Q: The target is a YtkA-like domain-containing protein from Bradyrhizobium, and the binder is an antibody Fv.

Target: MRSAGYAWYLVTIAALAASPVTAQQPPLALHIHTEHAMFQVLISPGHVGTDSFVLQLMSGDGSLLPVKEATLTLSLPGRGIAPLARKATLGGDGYWHVADVPIPQPGRWHLRIDARTASQNITLEDDVEVPAR

Starting design: VH: EVQLVQSGAEVKKPGSSVKVSCKASGGSFRTDIFSWVRQAPGQGLEWMGAIFIIFGSTNYAQKFQGRVTITADESTSTAYMELSSLRSEDTAVYYCARSTSAVSYFQYWGQGTLVTVSS VL: NFMLTQPHSVSESPGKTVTISCTRSSGSIGKYAVQWYQQRPGSAPTTVIYENNKRPSGVPDRFSGSIDSSSNSASLTISGLKTEDEADYYCQSSQPGPFNRIFGGGTKLTVL

Modelled complex:
């Protein structure tokens, strides 16, 4: 709840909105860099609910890996929720996408990306703090 | 509403460079992917490259590697494509296309910029 | 690299159904999402199908997309054909790596 008289209180929850639908949360951006791979992940809108994932799957030099198949796995350890696994789609924009991913609870979710090339399988993992709506 | 407005038509000499702008309004510029697609007269569409703005990551079609540079300026919400060492076969309409973070396709297109390369 | 081959032109009468094919030369058509774009004369392209069979908001359901793995092709089907559907149609797909977004050669649809 915002104090009266502040114009910017038009944005509540986390920073402000009384809008009819959603709290305003910034998308979550992850940068995962290992010895031979660099994965960048954008999660939109980046909170509990339905989220979309955009993946850049790169080699260590920043060029796109020739990934043939990519899988996103999300889990919330210790909460009795089965891991959610989804195949990603190489989109018309040239990046890998996972649409309509349900994230039912806030917390520290474990994110795993498995990427298969002709010659190797690459797995990168990270945790991401997913806020409530 | 989301709009993409490109810079005006240009006439260039072979061997020179052209830089086409694409001013975006509406939506969240920083989290979007901007692609450049060209179309030579009477020909089909040809993808040139893209920038994923939040990460500053660019990817180019091999045909254009070394000649194309795609950039963005977040302060003006403008994407740019620069093509160097121009040849007559680079005469085309150049389109910017925008994918929002939630979709995997070119959701919005600019009006196109005609670049004519002639001696 | 791979190619996407489309017929150069197709024609059909108003109210009828037309199908435009898009055959992939190498790699599986079903592995990488197929998009379809409509381009009316003098205009920028617009997307009518993405991810094989999904429609952007505002695209009528008479536009549909499908994949046929046995022929390694995608198809755009337009039912209840209207004169405003007269346009060039491009399929688009990808392959892994830095040279990975390929358009088909385009199909001119004439509505007679």
């Amino acid at each position: 709840m915002r104090s009266a008289g502040y114009a910017w209180y038009l944005v509540t929850i986390a920073a402000l909105a009384a809008s009819p639908v959603t709290a305003q949360q910034p998308p979550l951006a992850l940068h995962i860099h290992t010895e031979h791979a660099m994965f960048q992940v954008l999660i939109s809108p980046g909170h509990v609910g339905t989220d979309s994932f955009v993946l850049q799957l790169m080699s260590g030099d920043g060029s796109l890996l020739p990934v043939k198949e990519a899988t996103l796995t999300l889990s919330l350890p210790g909460r009795g929720i089965a891991p959610l696994a989804r195949k990603a789609t190489l989109g018309g924009d040239g990046y890998w996408h996972v649409a309509d991913v349900p994230i039912p609870q806030p917390g520290r979710w474990h994110l795993r990306i498995d990427a298969r090339t002709a010659s190797q399988n690459i797995t990168l993992e990270d945790d991401v703090e997913v806020p409530a709506r | 509403e989301v709009q993409l407005v490109q810079s005006g038509a240009e006439v260039k000499k072979p061997g020179s460079s052209v830089k086409v702008s694409c001013k975006a309004s509406g939506g969240s510029f920083r989290t979007d992917i901007f692609s450049w697609v060209r179309q030579a007269p009477g020909q089909g569409l040809e993808w040139m490259g893209a920038i994923f703005i939040i990460f500053g990551s660019t990817n180019y079609a091999q045909k254009f590697q070394g000649r194309v540079t795609i950039t963005a300026d977040e302060s003006t919400s403008t994407a740019y494509m620069e093509l160097s060492s121009l040849r007559s076969e680079d005469t085309a309409v150049y389109y910017c296309a925008r994918s929002t973070s939630a979709v995997s396709y070119f959701q919005y297109w600019g009006q196109g910029t005609l670049v004519t390369v002639s001696s | 690299n791979f190619m996407l081959t489309q017929p150069h032109s197709v024609s059909e009468s108003p109210g009828k159904t037309v199908t435009i094919s898009c055959t992939r030369s190498s790699g599986s058509i079903g592995k990488y999402a197929v998009q379809w774009y409509q381009q009316r004369p003098g205009s920028a392209p617009t997307t009518v199908i993405y991810e094989n069979n999904k429609r952007p908001s505002g695209v009528p359901d008479r536009f549909s997309g499908s994949i046929d793995s046995s022929s390694n092709s995608a198809s755009l089907t337009i039912s209840g054909l209207k004169t405003e559907d007269e346009a060039d149609y491009y399929c688009q797909s990808s392959q892994p790596g830095p040279f990975n977004r390929i358009f088909g050669g385009g199909t001119k649809l004439t509505v007679l």

How does this design sit?

A: All structures and outcomes here are computed predictions, with no experimental measurements behind them. Numbering is sequential along each chain; HC and LC mark the binder's heavy and light chains, and unmarked residues are the target's.

HC Phe52 and HC Phe55 cover a strand surface including Leu42, Val54 and Tyr95, while HC Ser57 hydrogen-bonds to Gln56. Both CDR3 loops grip the turn around Gly92 and Asp93, and LC Tyr32 rests against Leu90.

Q: In the first round, does HC Ser104→Tyr + LC Gly97→Asn give better affinity than the parent, meaning the best design so far?

A: No, predicted affinity is far poorer. In the parent, HC Ser104 makes a backbone hydrogen bond with Gly92 and lies against His97, while LC Gly97 grazes Leu64 to Pro66. The variant cannot be placed reliably, so crowding by either larger side chain is only an inference.

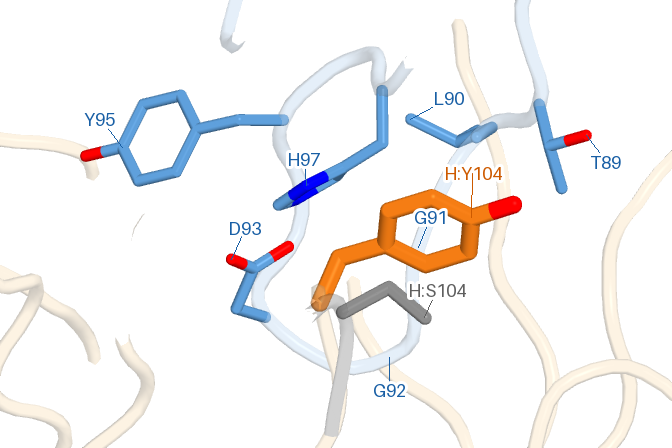
HC Ser104→Tyr overlaid on the parent's pose, with the old side chain gray, the new one orange, and target residues including Gly92 and His97 blue. Here and below, any dashes link polar atoms that lie close in one sampled model; the text goes by what most predictions agree on, which may be fewer bonds.

Q: How should HC Phe55→His + LC Gln92→Tyr rank against the parent?

A: Far below it in predicted binding. HC Phe55 normally covers Ala29 and Gln40 to Leu42, and LC Gln92 hydrogen-bonds to the target's Gly92 backbone. No dependable pose emerges; histidine may be too polar for its patch, or tyrosine too bulky for the turn.

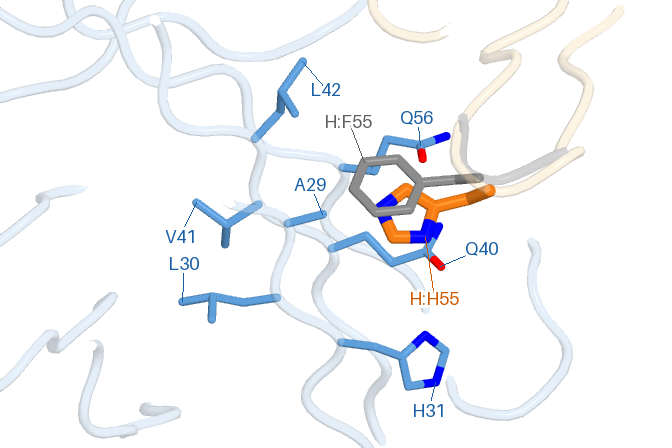
HC Phe55→His overlaid on the parent's pose, near Ala29, Gln40 and Leu42.

Q: Does binding rise after HC Ala50→Tyr?

A: No, it is predicted to fall sharply. The alanine only brushes Asp93 and Tyr95. The new arrangement is uncertain, but that gap probably cannot hold an aromatic ring.

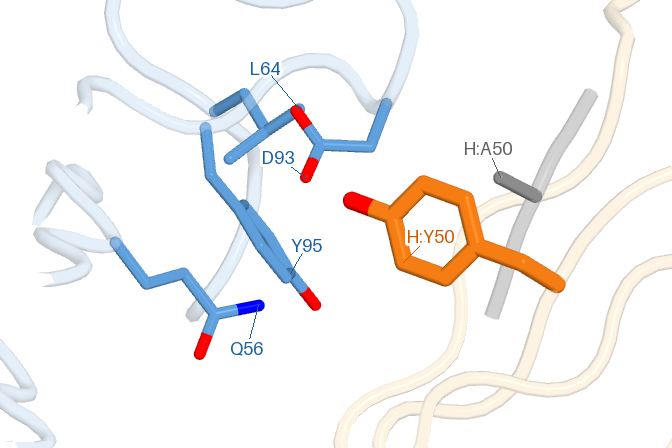
HC Ala50→Tyr beside Asp93 and Tyr95.

Q: Is binding lower or higher after HC Ser101→Ala + LC Phe99→Tyr?

A: Much higher, as modelled, and this becomes the parent. HC Ser101 hydrogen-bonds to Ser44; the alanine instead nestles against Ser52 and Val54, its backbone bonding to His97. LC residue 99 has no consistent contact before or after. Elsewhere, HC Ser99 gains contact with Asp93, LC Gln35 with Gly92, and LC Glu51 with Thr89. A methyl group plausibly suits nonpolar Val54, though neither edit can take sole credit.

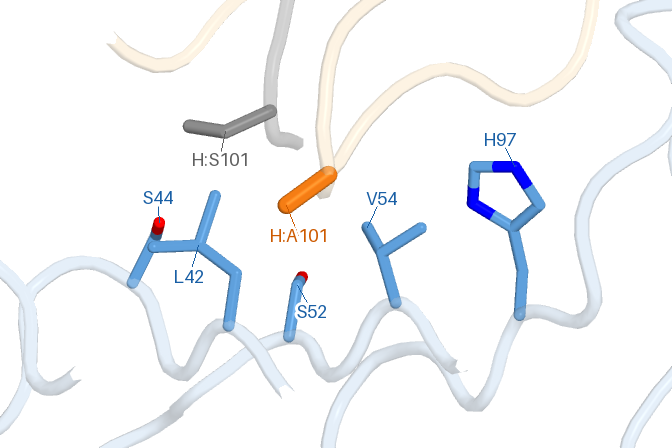
HC Ser101→Ala among Ser44, Ser52, Val54 and His97.

Q: Does HC Ser104→Leu + LC Tyr99→Gln improve on this new parent's affinity?

A: No, computed affinity is much poorer. Leucine touches Gly91 and His97 but lacks the serine's backbone hydrogen bonds to Gly92 and Asp93. The binder shifts, and HC Ser99 and HC Phe106 lose Asp93. LC residue 99 still has no lasting contact. A loosened grip on the turn is a likely explanation.

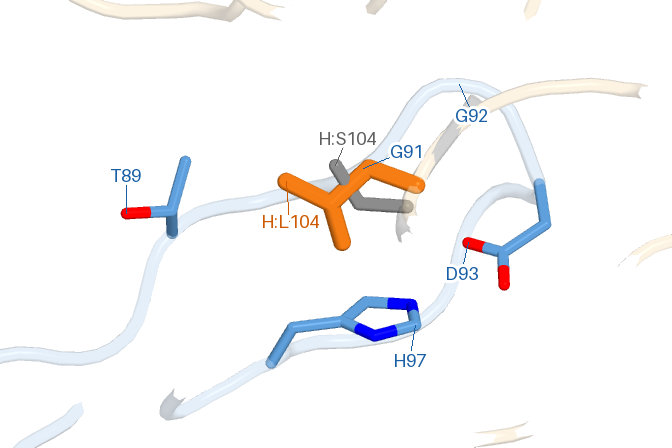
HC Ser104→Leu with Gly91, Gly92, Asp93 and His97.

Q: Where does HC Phe55→Tyr + LC Tyr32→Phe rank?

A: Far below the parent in modelled binding. HC Tyr55 hydrogen-bonds to the Leu30 and Val41 backbones, but the phenylalanine's broad packing shrinks to Gln40. LC residue 32 meets Leu90 either way. The new bonds may not repay the lost nonpolar contact.

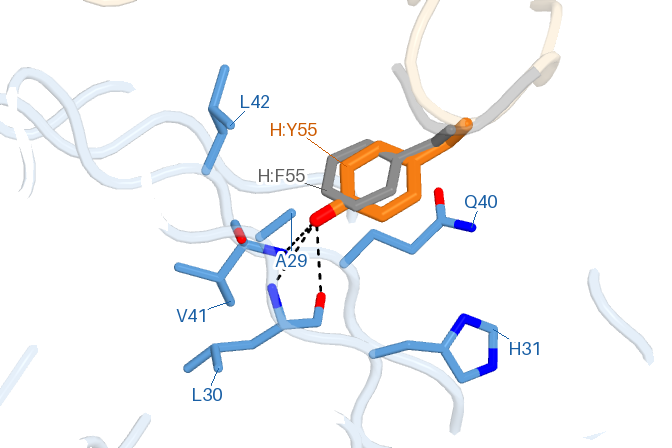
HC Phe55→Tyr near Leu30, Gln40, Val41 and Leu42.

Q: Does HC Ile33→Met + LC Gly97→Ile raise binding?

A: No, predicted binding falls. Methionine keeps Tyr95 and adds Asp93, and LC Ile97 presses on Pro66, which glycine only skims. Other contacts appear too, but HC Ser99 loses its hydrogen bond and packing with Asp93, and HC Asn59 leaves Leu64. Those losses may outweigh the gains.

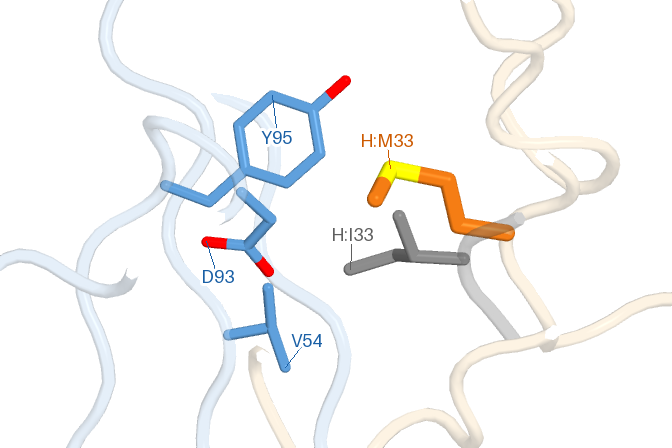
HC Ile33→Met beside Val54, Asp93 and Tyr95.

Q: Is binding lower or higher with HC Thr100→Arg + HC Ala101→Ser?

A: Much lower, by prediction. The threonine lightly touches Val54, Asp93 and His97, while the alanine sits against Ser52 and Val54. With no trustworthy pose, the cause stays open: arginine may not fit, or the restored hydroxyl may be unwelcome.

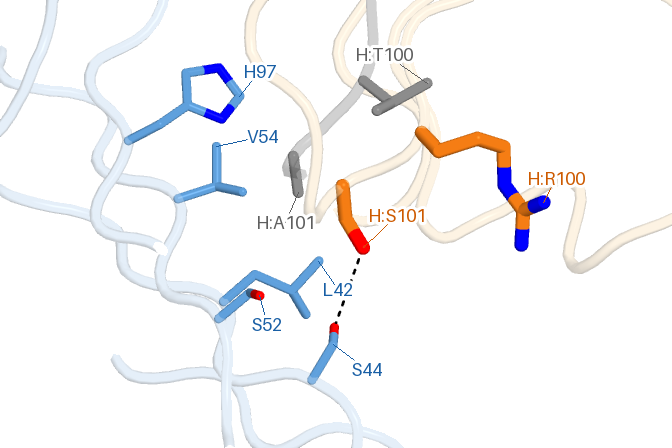
HC Thr100→Arg + HC Ala101→Ser near Ser52, Val54 and His97.

Q: Does HC Ala101→Leu + LC Gln92→Ser give better affinity?

A: No, expected affinity is far poorer. The variant's placement is unresolved. Leucine may overfill the alanine's niche by Ser52 and Val54, and serine may be too short to keep the glutamine's bond to Gly92.

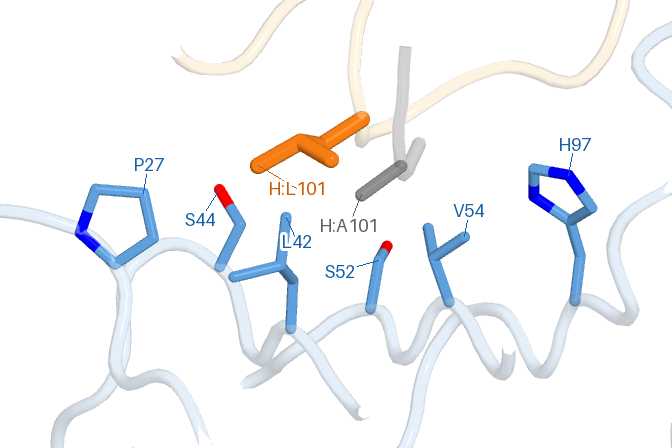
HC Ala101→Leu among Ser44, Ser52 and Val54.

Q: How does LC Tyr32→Leu + LC Ser94→Ala rank?

A: Above the parent in predicted binding, so both edits carry forward. Both positions contact Leu90 before and after, and shedding hydroxyls may suit that hydrophobic neighbor. The contacts alone do not explain the gain; HC Ala101 even loses its backbone bond to His97.

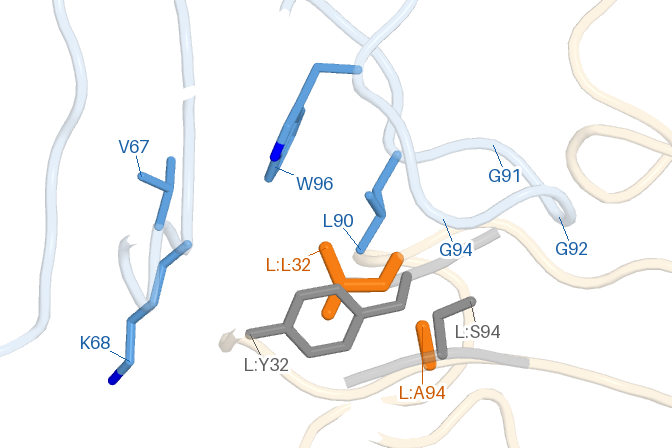
LC Tyr32→Leu + LC Ser94→Ala around Leu90, Gly91 and Trp96.

Q: Does binding rise with HC Ala50→Met?

A: No, computed binding drops steeply. Methionine leans on Tyr95, which alanine hardly reaches, so the contacts show no obvious penalty. Since tyrosine also fares badly here, space is probably tight.

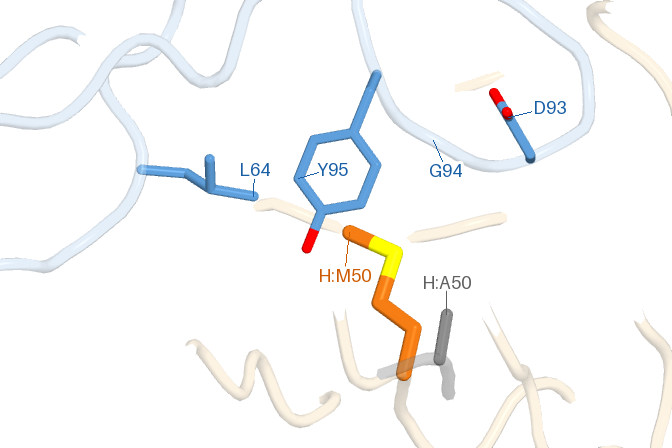
HC Ala50→Met near Leu64, Asp93 and Tyr95.

Q: Is binding lower or higher after HC Phe55→Met + LC Gly97→Asn?

A: Far lower in the prediction. Methionine keeps Gln40 to Leu42 but loses Ala29 and His31, while LC residue 97 stays peripheral. The binder shifts, gaining some contacts at the turn but separating HC Thr31 from Leu42 and HC Ser99 from Asp93. A flexible chain may substitute poorly for the flat ring.

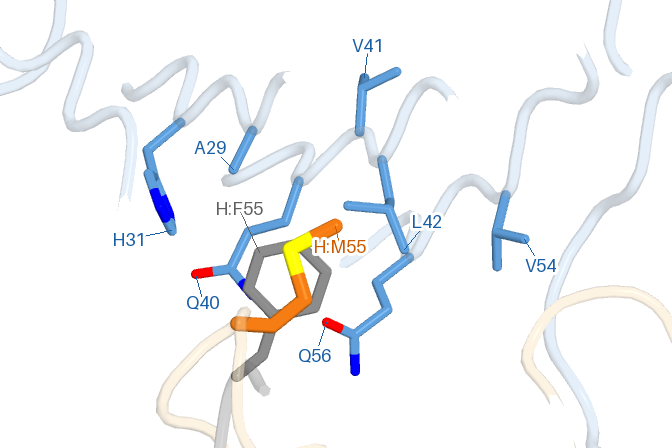
HC Phe55→Met with Ala29, His31, Gln40 and Leu42.

Q: Does HC Ser57→Met improve affinity?

A: No, predicted affinity is poorer. The hydrogen bond to Gln56 gives way to simple packing, suggesting that this amide prefers a polar partner.

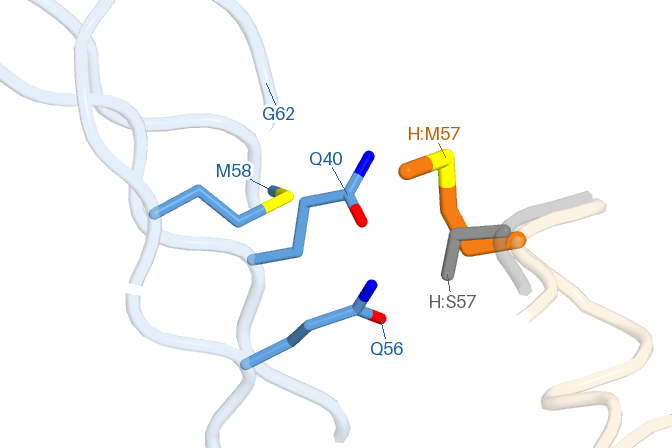
HC Ser57→Met beside Gln40, Gln56 and Met58.

Q: How should HC Phe52→Leu rank against the parent?

A: Above it in modelled binding, and the edit is kept. Leucine retains Leu42, Val54 and Tyr95 and adds a backbone hydrogen bond to Tyr95. HC Ile54 takes over Ala29 from HC Phe55, which gains Val54 and a backbone bond to Gln40. HC Ser104 loses its Asp93 bond and LC Ala94 leaves Leu90, but the smaller side chain may let the heavy-chain CDR2 settle better.

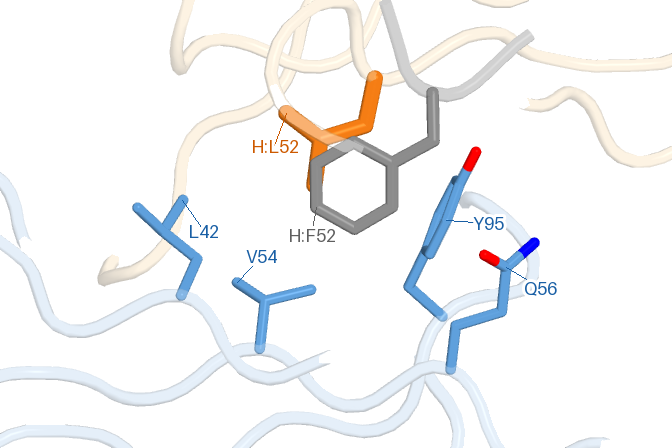
HC Phe52→Leu among Leu42, Val54 and Tyr95.

Q: Which design ranks best overall?

A: The one carrying HC Phe52→Leu + HC Ser101→Ala + LC Tyr32→Leu + LC Ser94→Ala + LC Phe99→Tyr. It is predicted to bind far better than the start, with a confidently modelled interface.

Its sequence: VH: EVQLVQSGAEVKKPGSSVKVSCKASGGSFRTDIFSWVRQAPGQGLEWMGAILIIFGSTNYAQKFQGRVTITADESTSTAYMELSSLRSEDTAVYYCARSTAAVSYFQYWGQGTLVTVSS VL: NFMLTQPHSVSESPGKTVTISCTRSSGSIGKLAVQWYQQRPGSAPTTVIYENNKRPSGVPDRFSGSIDSSSNSASLTISGLKTEDEADYYCQSAQPGPYNRIFGGGTKLTVL

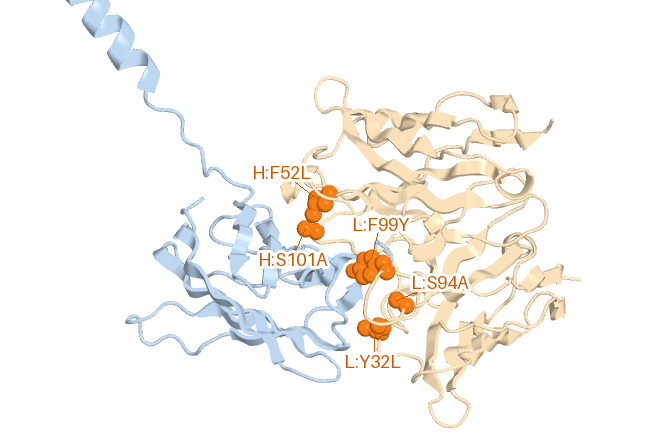
The whole final complex, with the target pale blue, the binder pale orange, and side chains that differ from the start as orange spheres.

Q: What does this target want from a binder?

A: The predictions favor nonpolar cover over Leu42, Val54 and Tyr95, supplied by HC Leu52 and HC Phe55, and a small polar partner for Gln56 in HC Ser57. They favor compact residues in the heavy-chain CDR3: in the best design, HC Ser99 bonds to Asp93, while HC Ala101 and HC Ser104 use their backbones to hold His97 and Gly92. LC Leu32 and LC Tyr99 provide hydrophobic contact with Leu90, the tyrosine also bonding to the Gly94 backbone.

Single edits argue against bulk at HC 50 and methionine at HC 57. Paired edits suggest, less directly, that it is best to avoid replacing HC Phe55 or LC Gln92, or enlarging HC 101, HC 104 or LC 97. Overall, the predictions favor side chains that fit closely and leave the backbone within reach of the Gly92 turn.